The target is a response regulator receiver protein from Desulfovibrionaceae.

Target sequence: MPRILVVDDDPISRQVLRAMLEKEGHVVSEAEDGSKAIQNYDSALIDLVITDIFMPEKEGVQTVRELMKENPDVKIIAVSGGSSSANYDSLDWIKMFGVKYTFTKPFNSKAILAAVDDLLSQ

Starting binder sequence: HDDDELLELIEEIFNELFQIFIEFMREHDDDDDDDVDRYYRLYYQLRQFIKRLRRRRRRRRRRRRQ

The predicted pose of the binder on its target:
């Protein structure tokens, strides 16, 4: 079974993601910030990371960079909770690193689940 | 104060309703996905509103101590 790590300091979106993913049969681990995400990340066990990139002070972009340093083949879906220009810059940087899927909160369930299925089918 | 008690009640009601929603998400048919998205949006927005109220309460407490 695929294992998915969800990184988000917002418990509302994190719990919603967990419920959506578990309903589809995925095994989910959680982290409330980027430091916990790096501690919990194990490339042998985690197949996909869904991370909020808008955590105060751009912690999410740094988390993506550190995960890619650990495993250049890591599969990532980025989620953004803000609409400020700082969030726009972060999304551009994330896509430049090869992240195929990005979403804004509150996200669409069918769209994010389809992205998960696409990445895990590879 | 009544404001502090009201905020605690609002947070308690929110948490109860949100847990009911989470259980609903786990058990509902795929046909309800649009409704799930609407409820998620509502709870997300309510959470942001509660955070704003908590910031206002913290600022009032600091002013009283100064």
């Amino acid at each position: 079974m695929p294992r998915i790590l969800v990184v988000d300091d917002d418990p509302i979106s994190r719990q919603v993601l967990r419920a959506m993913l578990e309903k589809e049969g995925h095994v989910v681990s959680e982290a409330e910030d980027g430091s916990k995400a790096i501690q919990n990340y194990d490339s042998a066990l985690i197949d996909l990371v869904i991370t909020d990139i808008f955590m105060p002070e751009k912690e999410g972009v740094q988390t993506v960079r550190e995960l890619m340093k650990e495993n250049p083949d890591v599969k990532i879906i980025a989620v953004s909770g803000g609409s400020s220009s700082a969030n726009y810059d972060s999304l551009d940087w994330i896509k430049m690193f090869g992240v195929k899927y990005t979403f804004t909160k509150p996200f669409n369930s069918k769209a994010i689940l389809a992205a998960v299925d696409d990445l895990l089918s590879q | 104060h009544d404001d502090d008690e009201l905020l605690e009640l609002i947070e308690e009601i929110f948490n109860e309703l949100f847990q009911i929603f989470i259980e609903f998400m786990r058990e509902h048919d795929d046909d309800d996905d649009d409704d799930v998205d609407r409820y998620y949006r509502l709870y997300y927005q309510l959470r942001q509103f509660i955070k704003r109220l908590r910031r206002r309460r913290r600022r009032r407490r600091r002013r009283r101590r100064q």

All structures and outcomes here are computed predictions, untested by experiment.

## Mutant 1

K51R is predicted to weaken binding greatly, so the starting design remains the running best. The binder's K51, on helix 2, has no steady contact with the target, yet with arginine there the binder cannot be placed confidently. The contacts do not explain this.

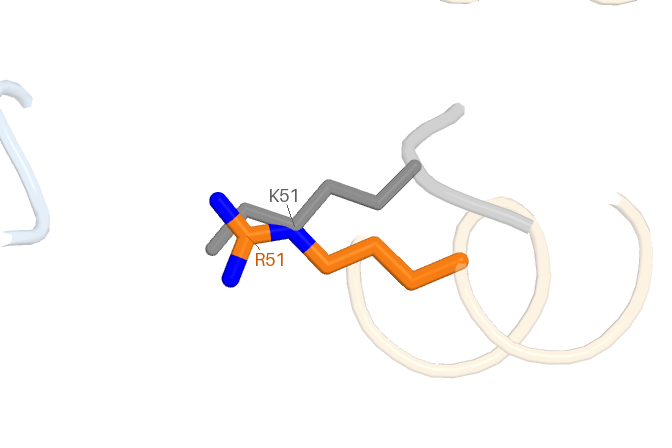
K51R, with the old side chain gray and the new one orange; target residues, blue in close-ups, are too distant to appear here. The close-ups each come from a single predicted structure, whose polar contacts are dashed; only those that persist from model to model count as bonds in the text.

## Mutant 2

M25I is predicted to strengthen binding and becomes the running best. From binder helix 1, both side chains pack against target V16, A19 and M20. Since the partners are unchanged, the stiffer, branched isoleucine may simply fit this hydrophobic patch better than flexible methionine.

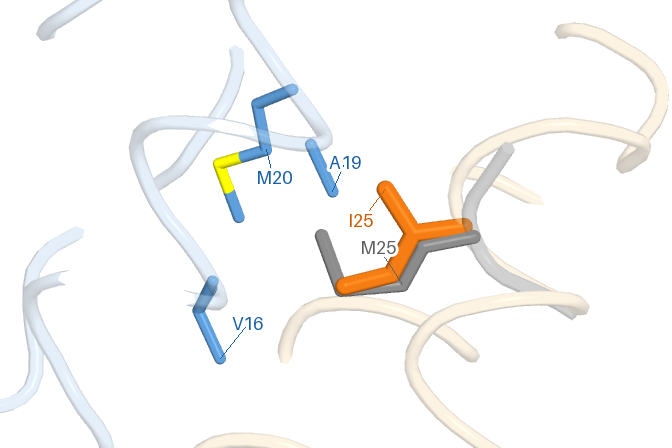
M25I beside target V16, A19 and M20.

## Mutant 3

H28A+R41E+Q45D leaves predicted binding about the same and is not kept. In the binder's loop, A28 retains the backbone hydrogen bond to target K23, though the histidine's packing and binder D30's salt bridge with that lysine disappear. On helix 2, E41 still rests on target P106, and position 45 has no steady contact before or after. Position 41 appears not to need a positive charge.

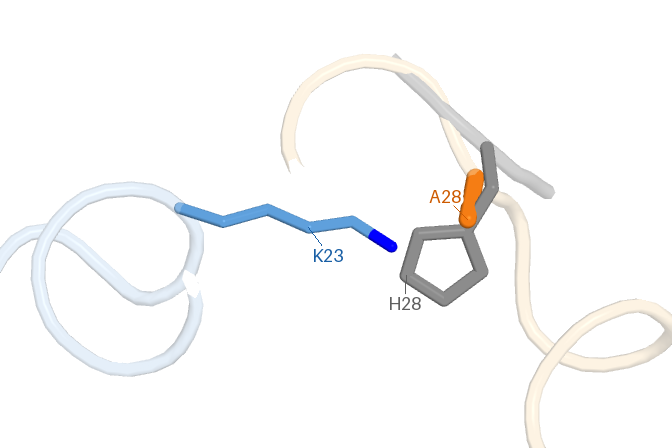
H28A beside target K23.

## Mutant 4

F14Q+Q19H+D33E+R41L is predicted to weaken binding sharply and is dropped. Binder helix 1 loses F14's packing on target I12 and Q19's hydrogen bond to target Q15. On helix 2, E33 still meets target K110 but lies near the like charge of target E24, while L41 only grazes target P106. Salt bridges to target E22 and K23 also vanish, so no single cause stands out.

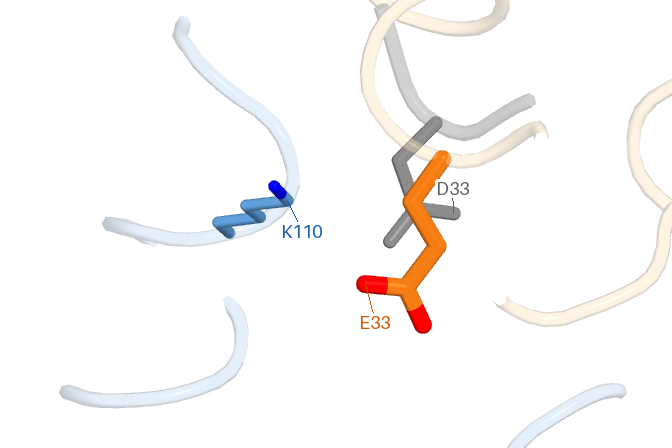
D33E beside target K110.

## Mutant 5

With D30E+V36I+Y40R, predicted binding is much weaker, and the running best stands. No reliable arrangement emerges for these helix 2 changes. Previously, binder D30 pairs with target K23, V36 skims target M20, and Y40 hydrogen-bonds to target S13 while packing against target S13, V16, P106 and F107. Replacing that well-embedded ring with a charge is a plausible cause, though it is not isolated.

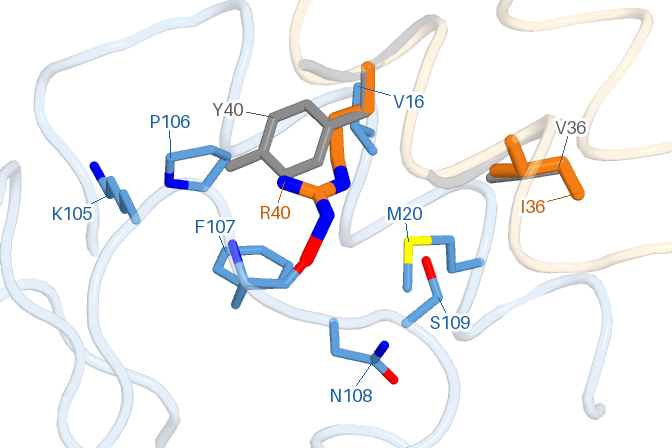
Y40R and V36I among target residues including V16, M20, P106 and F107.

## Mutant 6

F21L+I22M+E27R+R41K is predicted to weaken binding severely and is discarded. In the running best, binder I22 lies against target Q15 and V16, and R41 against target P106, while F21 and E27 only brush target V16 and K23, respectively. The mutant's placement is uncertain, so the contacts cannot show which mutation matters.

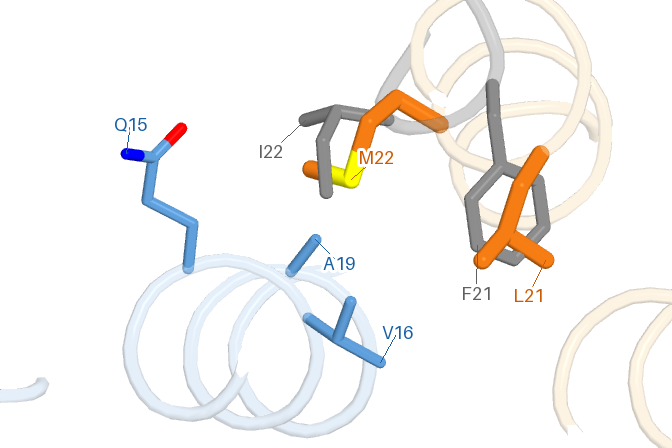
I22M and F21L near target Q15, V16 and A19.

## Mutant 7

D33S+R47W+K51R is predicted to strengthen binding, and all three helix 2 mutations enter the running best. Where binder R47 packs against target I12, W47 covers both P11 and I12, a nonpolar pair that plausibly suits a broad ring. Binder S33 keeps the contact with target K110, R51 just reaches target D9, and I22 gains target A19. The tryptophan is an attractive explanation, but it is not tested alone. K51R, so damaging by itself, evidently depends on context.

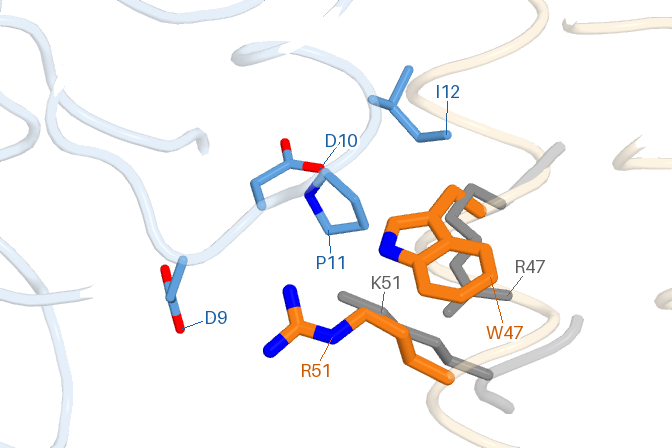
R47W and K51R with target D9, D10, P11 and I12.

## Mutant 8

F18A+Q19M+I25L+R41F greatly weakens predicted binding and is not retained. No dependable complex is modelled. The mutations remove binder F18's ring from target I12, Q15 and V16, and Q19's hydrogen bond from target Q15. They also reshape the side chains facing target M20 and P106. Losing the ring probably leaves a gap, though any of the four may contribute.

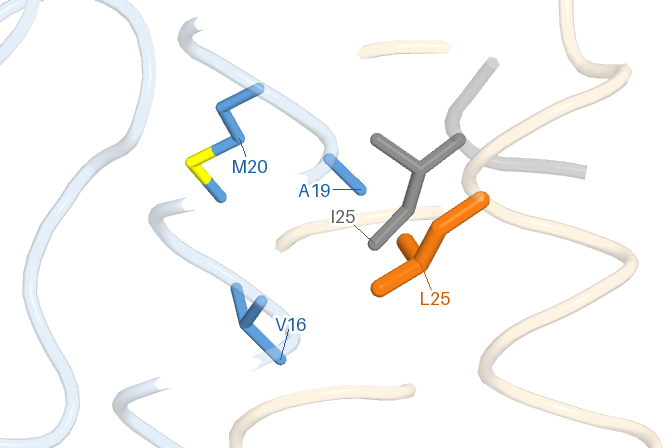
I25L beside target V16, A19 and M20.

## Mutant 9

R41A makes no appreciable difference to predicted binding, so the running best is unchanged. Alanine packs against target P106 as arginine does, while binder Y40 gains target I12 and Y44 gains target D10. The part of residue 41 nearest the backbone seems sufficient for this contact.

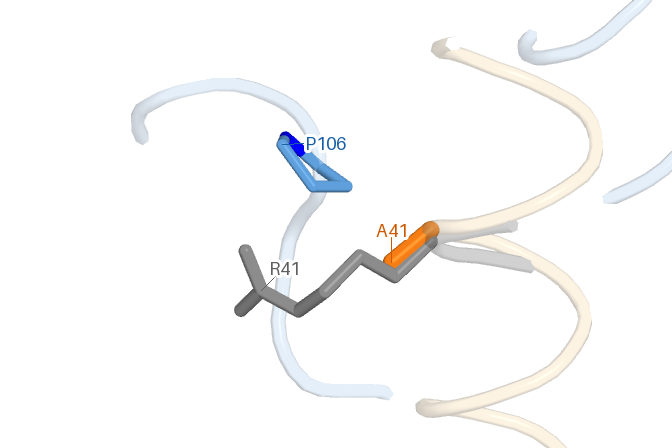
R41A beside target P106.

## Mutant 10

For L53E, predicted binding is essentially unchanged, and the mutation is not adopted. Neither leucine nor glutamate at this binder helix 2 position has a lasting target contact, which probably explains why the new charge matters little.

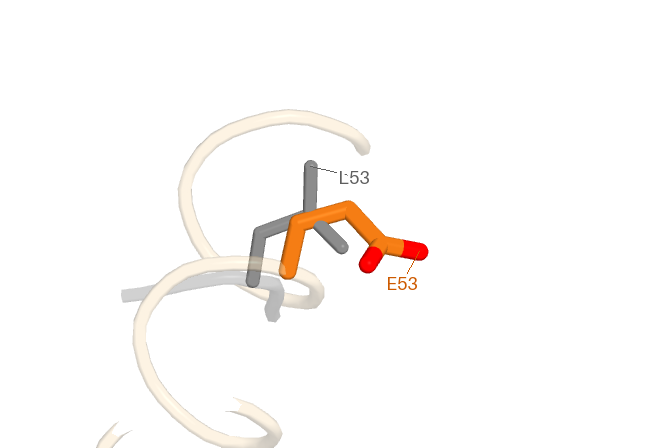
L53E, with no target residue near enough to draw.

## Mutant 11

F18Y+F21W+E27L+D37E is predicted to weaken binding substantially and is set aside. Binder Y18 adds a hydrogen bond to the backbone of target I12 but leaves target V16, where W21 now packs. Binder I25 loses target V16 and M20, and L27 loses a faint contact with target K23. On helix 2, E37 keeps the hydrogen bonds to target S109 but not to N108. The larger rings may disturb the hydrophobic fit more than new contacts can repay.

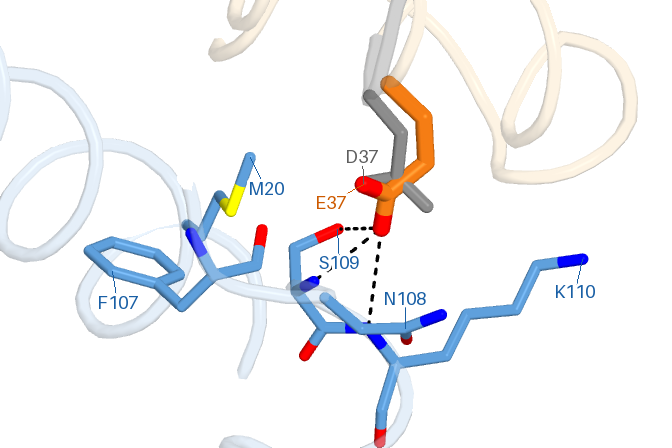
D37E with target M20, F107, N108, S109 and K110.

## Mutant 12

R26M+R41P+Y44D is expected to weaken binding greatly and is dropped. Binder M26 trades a salt bridge with target E22 for packing against target A19 and E22. D44 gives up the tyrosine's contacts with target K105 and P106 and sits near target D10, where repulsion is likely. Binder P41 still meets target P106, but proline may distort helix 2. A new salt bridge from binder D34 to target K110 does not compensate.

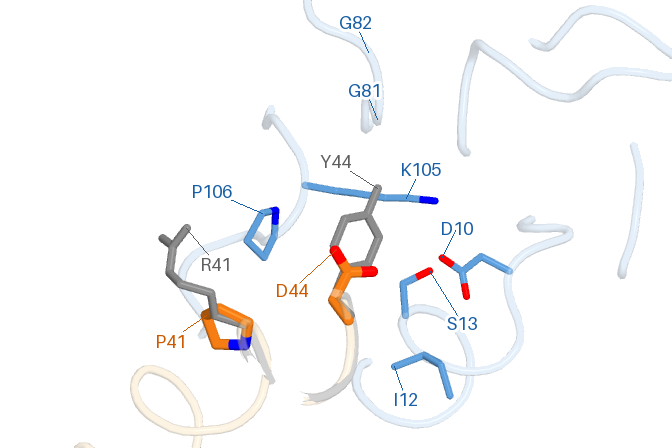
Y44D and R41P among target residues including D10, G81, K105 and P106.

## Mutant 13

N15M+H28S+D35I+R41A is predicted to strengthen binding and becomes the running best. Binder position 15, previously without a steady contact, now lightly touches target I12 and Q15 from helix 1. S28 keeps the backbone hydrogen bond to target K23, although the histidine's packing and binder D30's salt bridge there are lost. Position 35 still has no steady partner. A41 stays on target P106, with the same tyrosine gains as in mutant 9. Because R41A alone is neutral, the benefit presumably involves the other mutations, but the contacts do not clearly explain it.

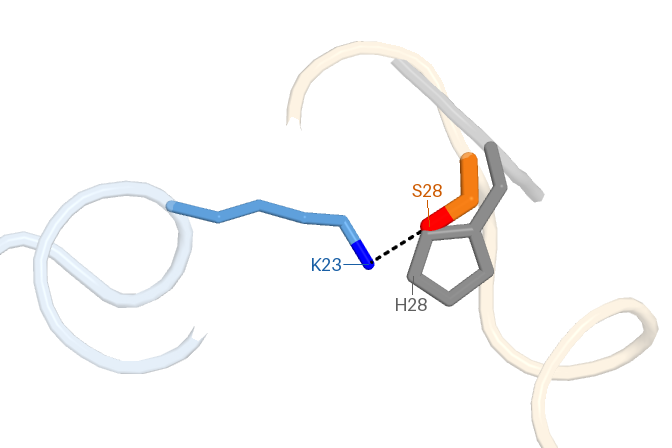
H28S beside target K23.

## Mutant 14

With F18S+Y40R+A41R+Y44A, predicted binding falls steeply, and the running best stands. The binder has no trustworthy placement without the rings of F18, Y40 and Y44, which together cover a target surface running from I12 and V16 to K105 and P106. The hydroxyls that bond to target S13 and the G81 backbone go too. Arginine is already tolerated at binder position 41, so the aromatic losses are the likelier cause.

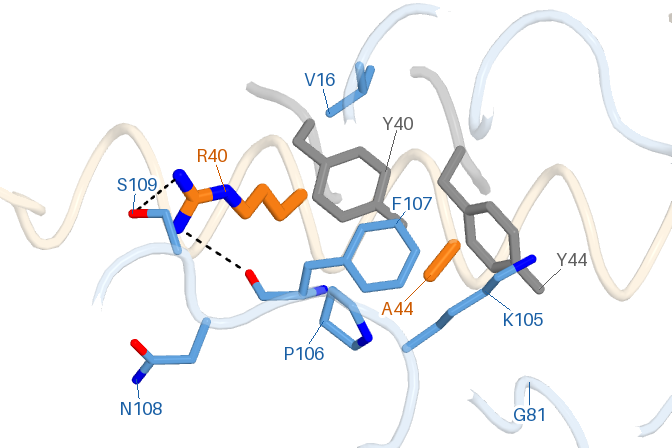
Y40R and Y44A among target residues including V16, G81, K105, P106 and F107.

## Mutant 15

F18R+R26Y+S33T+D37K is predicted to weaken binding drastically and is discarded. Its contacts cannot be assigned reliably. Binder R18 brings a charge to a position facing target I12 and V16, and Y26 cannot keep the salt bridge to target E22. K37 replaces an aspartate hydrogen-bonded to target N108 and S109. Any of these could matter, while S33T, beside target K110, looks milder.

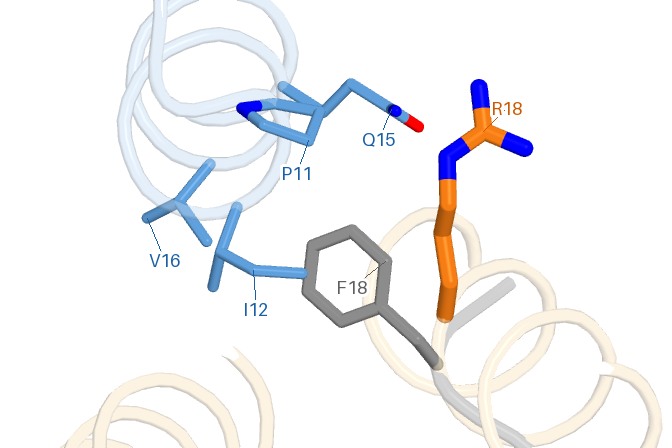
F18R, with the mutant laid onto the earlier design's pose, near target P11, I12, Q15 and V16.

## Mutant 16

F18Q is predicted to weaken binding and is not kept. Glutamine still packs against target I12 and now hydrogen-bonds to target Q15, but it loses target V16. Binder F14, Q19 and I22 each lose a contact, while F21 and Y43 gain target V16 and I12, respectively. This single mutation suggests that the phenyl ring helps seat helix 1 in a way a hydrogen bond cannot replace.

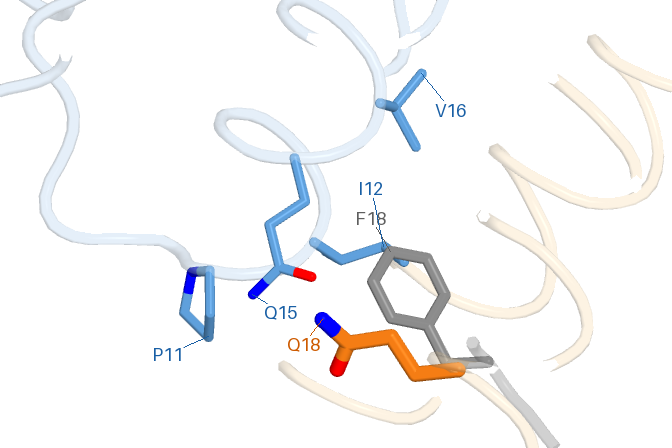
F18Q with target P11, I12, Q15 and V16.

## Mutant 17

Q19M+I22A+I25A+Y40W brings a large predicted weakening of binding and is dropped. No convincing bound arrangement is found. The alanines strip away bulk that covers target Q15, V16, A19 and M20, and binder M19 cannot reproduce the hydrogen bond to target Q15. W40 lacks the hydroxyl that bonds to target S13 and may be too large for the site. These effects cannot be separated.

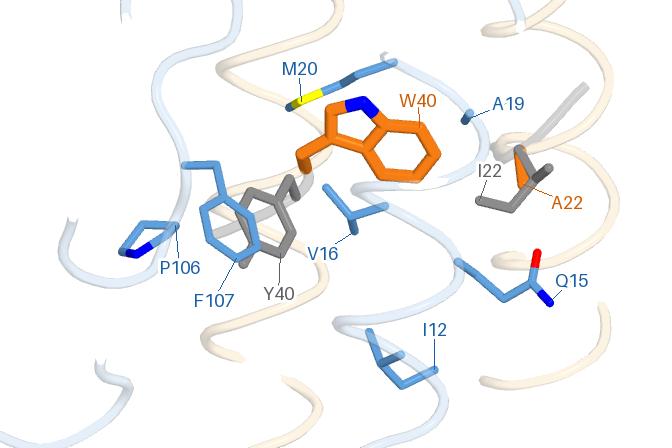
Y40W and I22A among target residues including I12, Q15, V16, A19 and P106.

## The overall best design

Mutant 13 is the overall best, carrying N15M+M25I+H28S+D33S+D35I+R41A+R47W+K51R. It has a confidently modelled interface and is predicted to bind far more strongly than the starting design.

Final sequence: HDDDELLELIEEIFMELFQIFIEFIRESDDDDSDIVDRYYALYYQLWQFIRRLRRRRRRRRRRRRQ

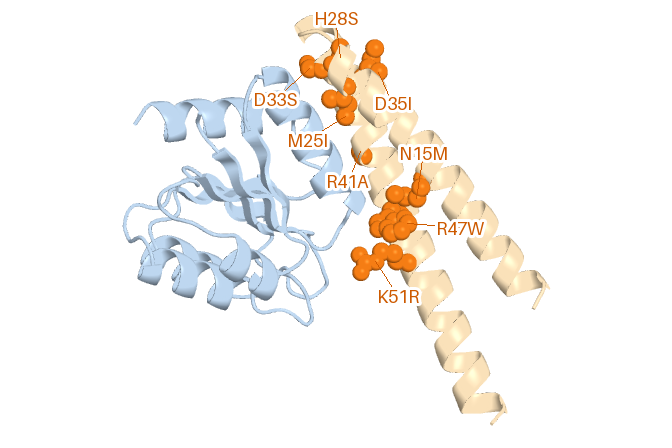
The whole final complex, with the target pale blue, the binder pale orange and side chains that differ from the start as orange spheres.

## What this target wants

The predictions favor close hydrophobic coverage of target P11, I12, V16, A19 and M20. The clearest evidence is for phenylalanine at binder position 18 and isoleucine at 25, each supported by a single mutation. Binder F14, I22 and W47 extend this surface, and Y40 and Y44 cover target P106 while hydrogen-bonding to target S13 and the G81 backbone. Support for these residues comes only from combined mutations.

Around that core, the favored designs keep binder Q19 against target Q15, R26 paired with target E22, and D37 bonded to target N108 and S109. Small side chains suffice at binder positions 28, 33 and 41, and the salt bridge to target K23 appears dispensable.

The predictions disfavor a polar replacement for binder F18. They also disfavor combinations that shrink or crowd the hydrophobic core, put charges in place of binder Y40 or Y44, bring acidic side chains close to target D10 or E24, or place proline within helix 2.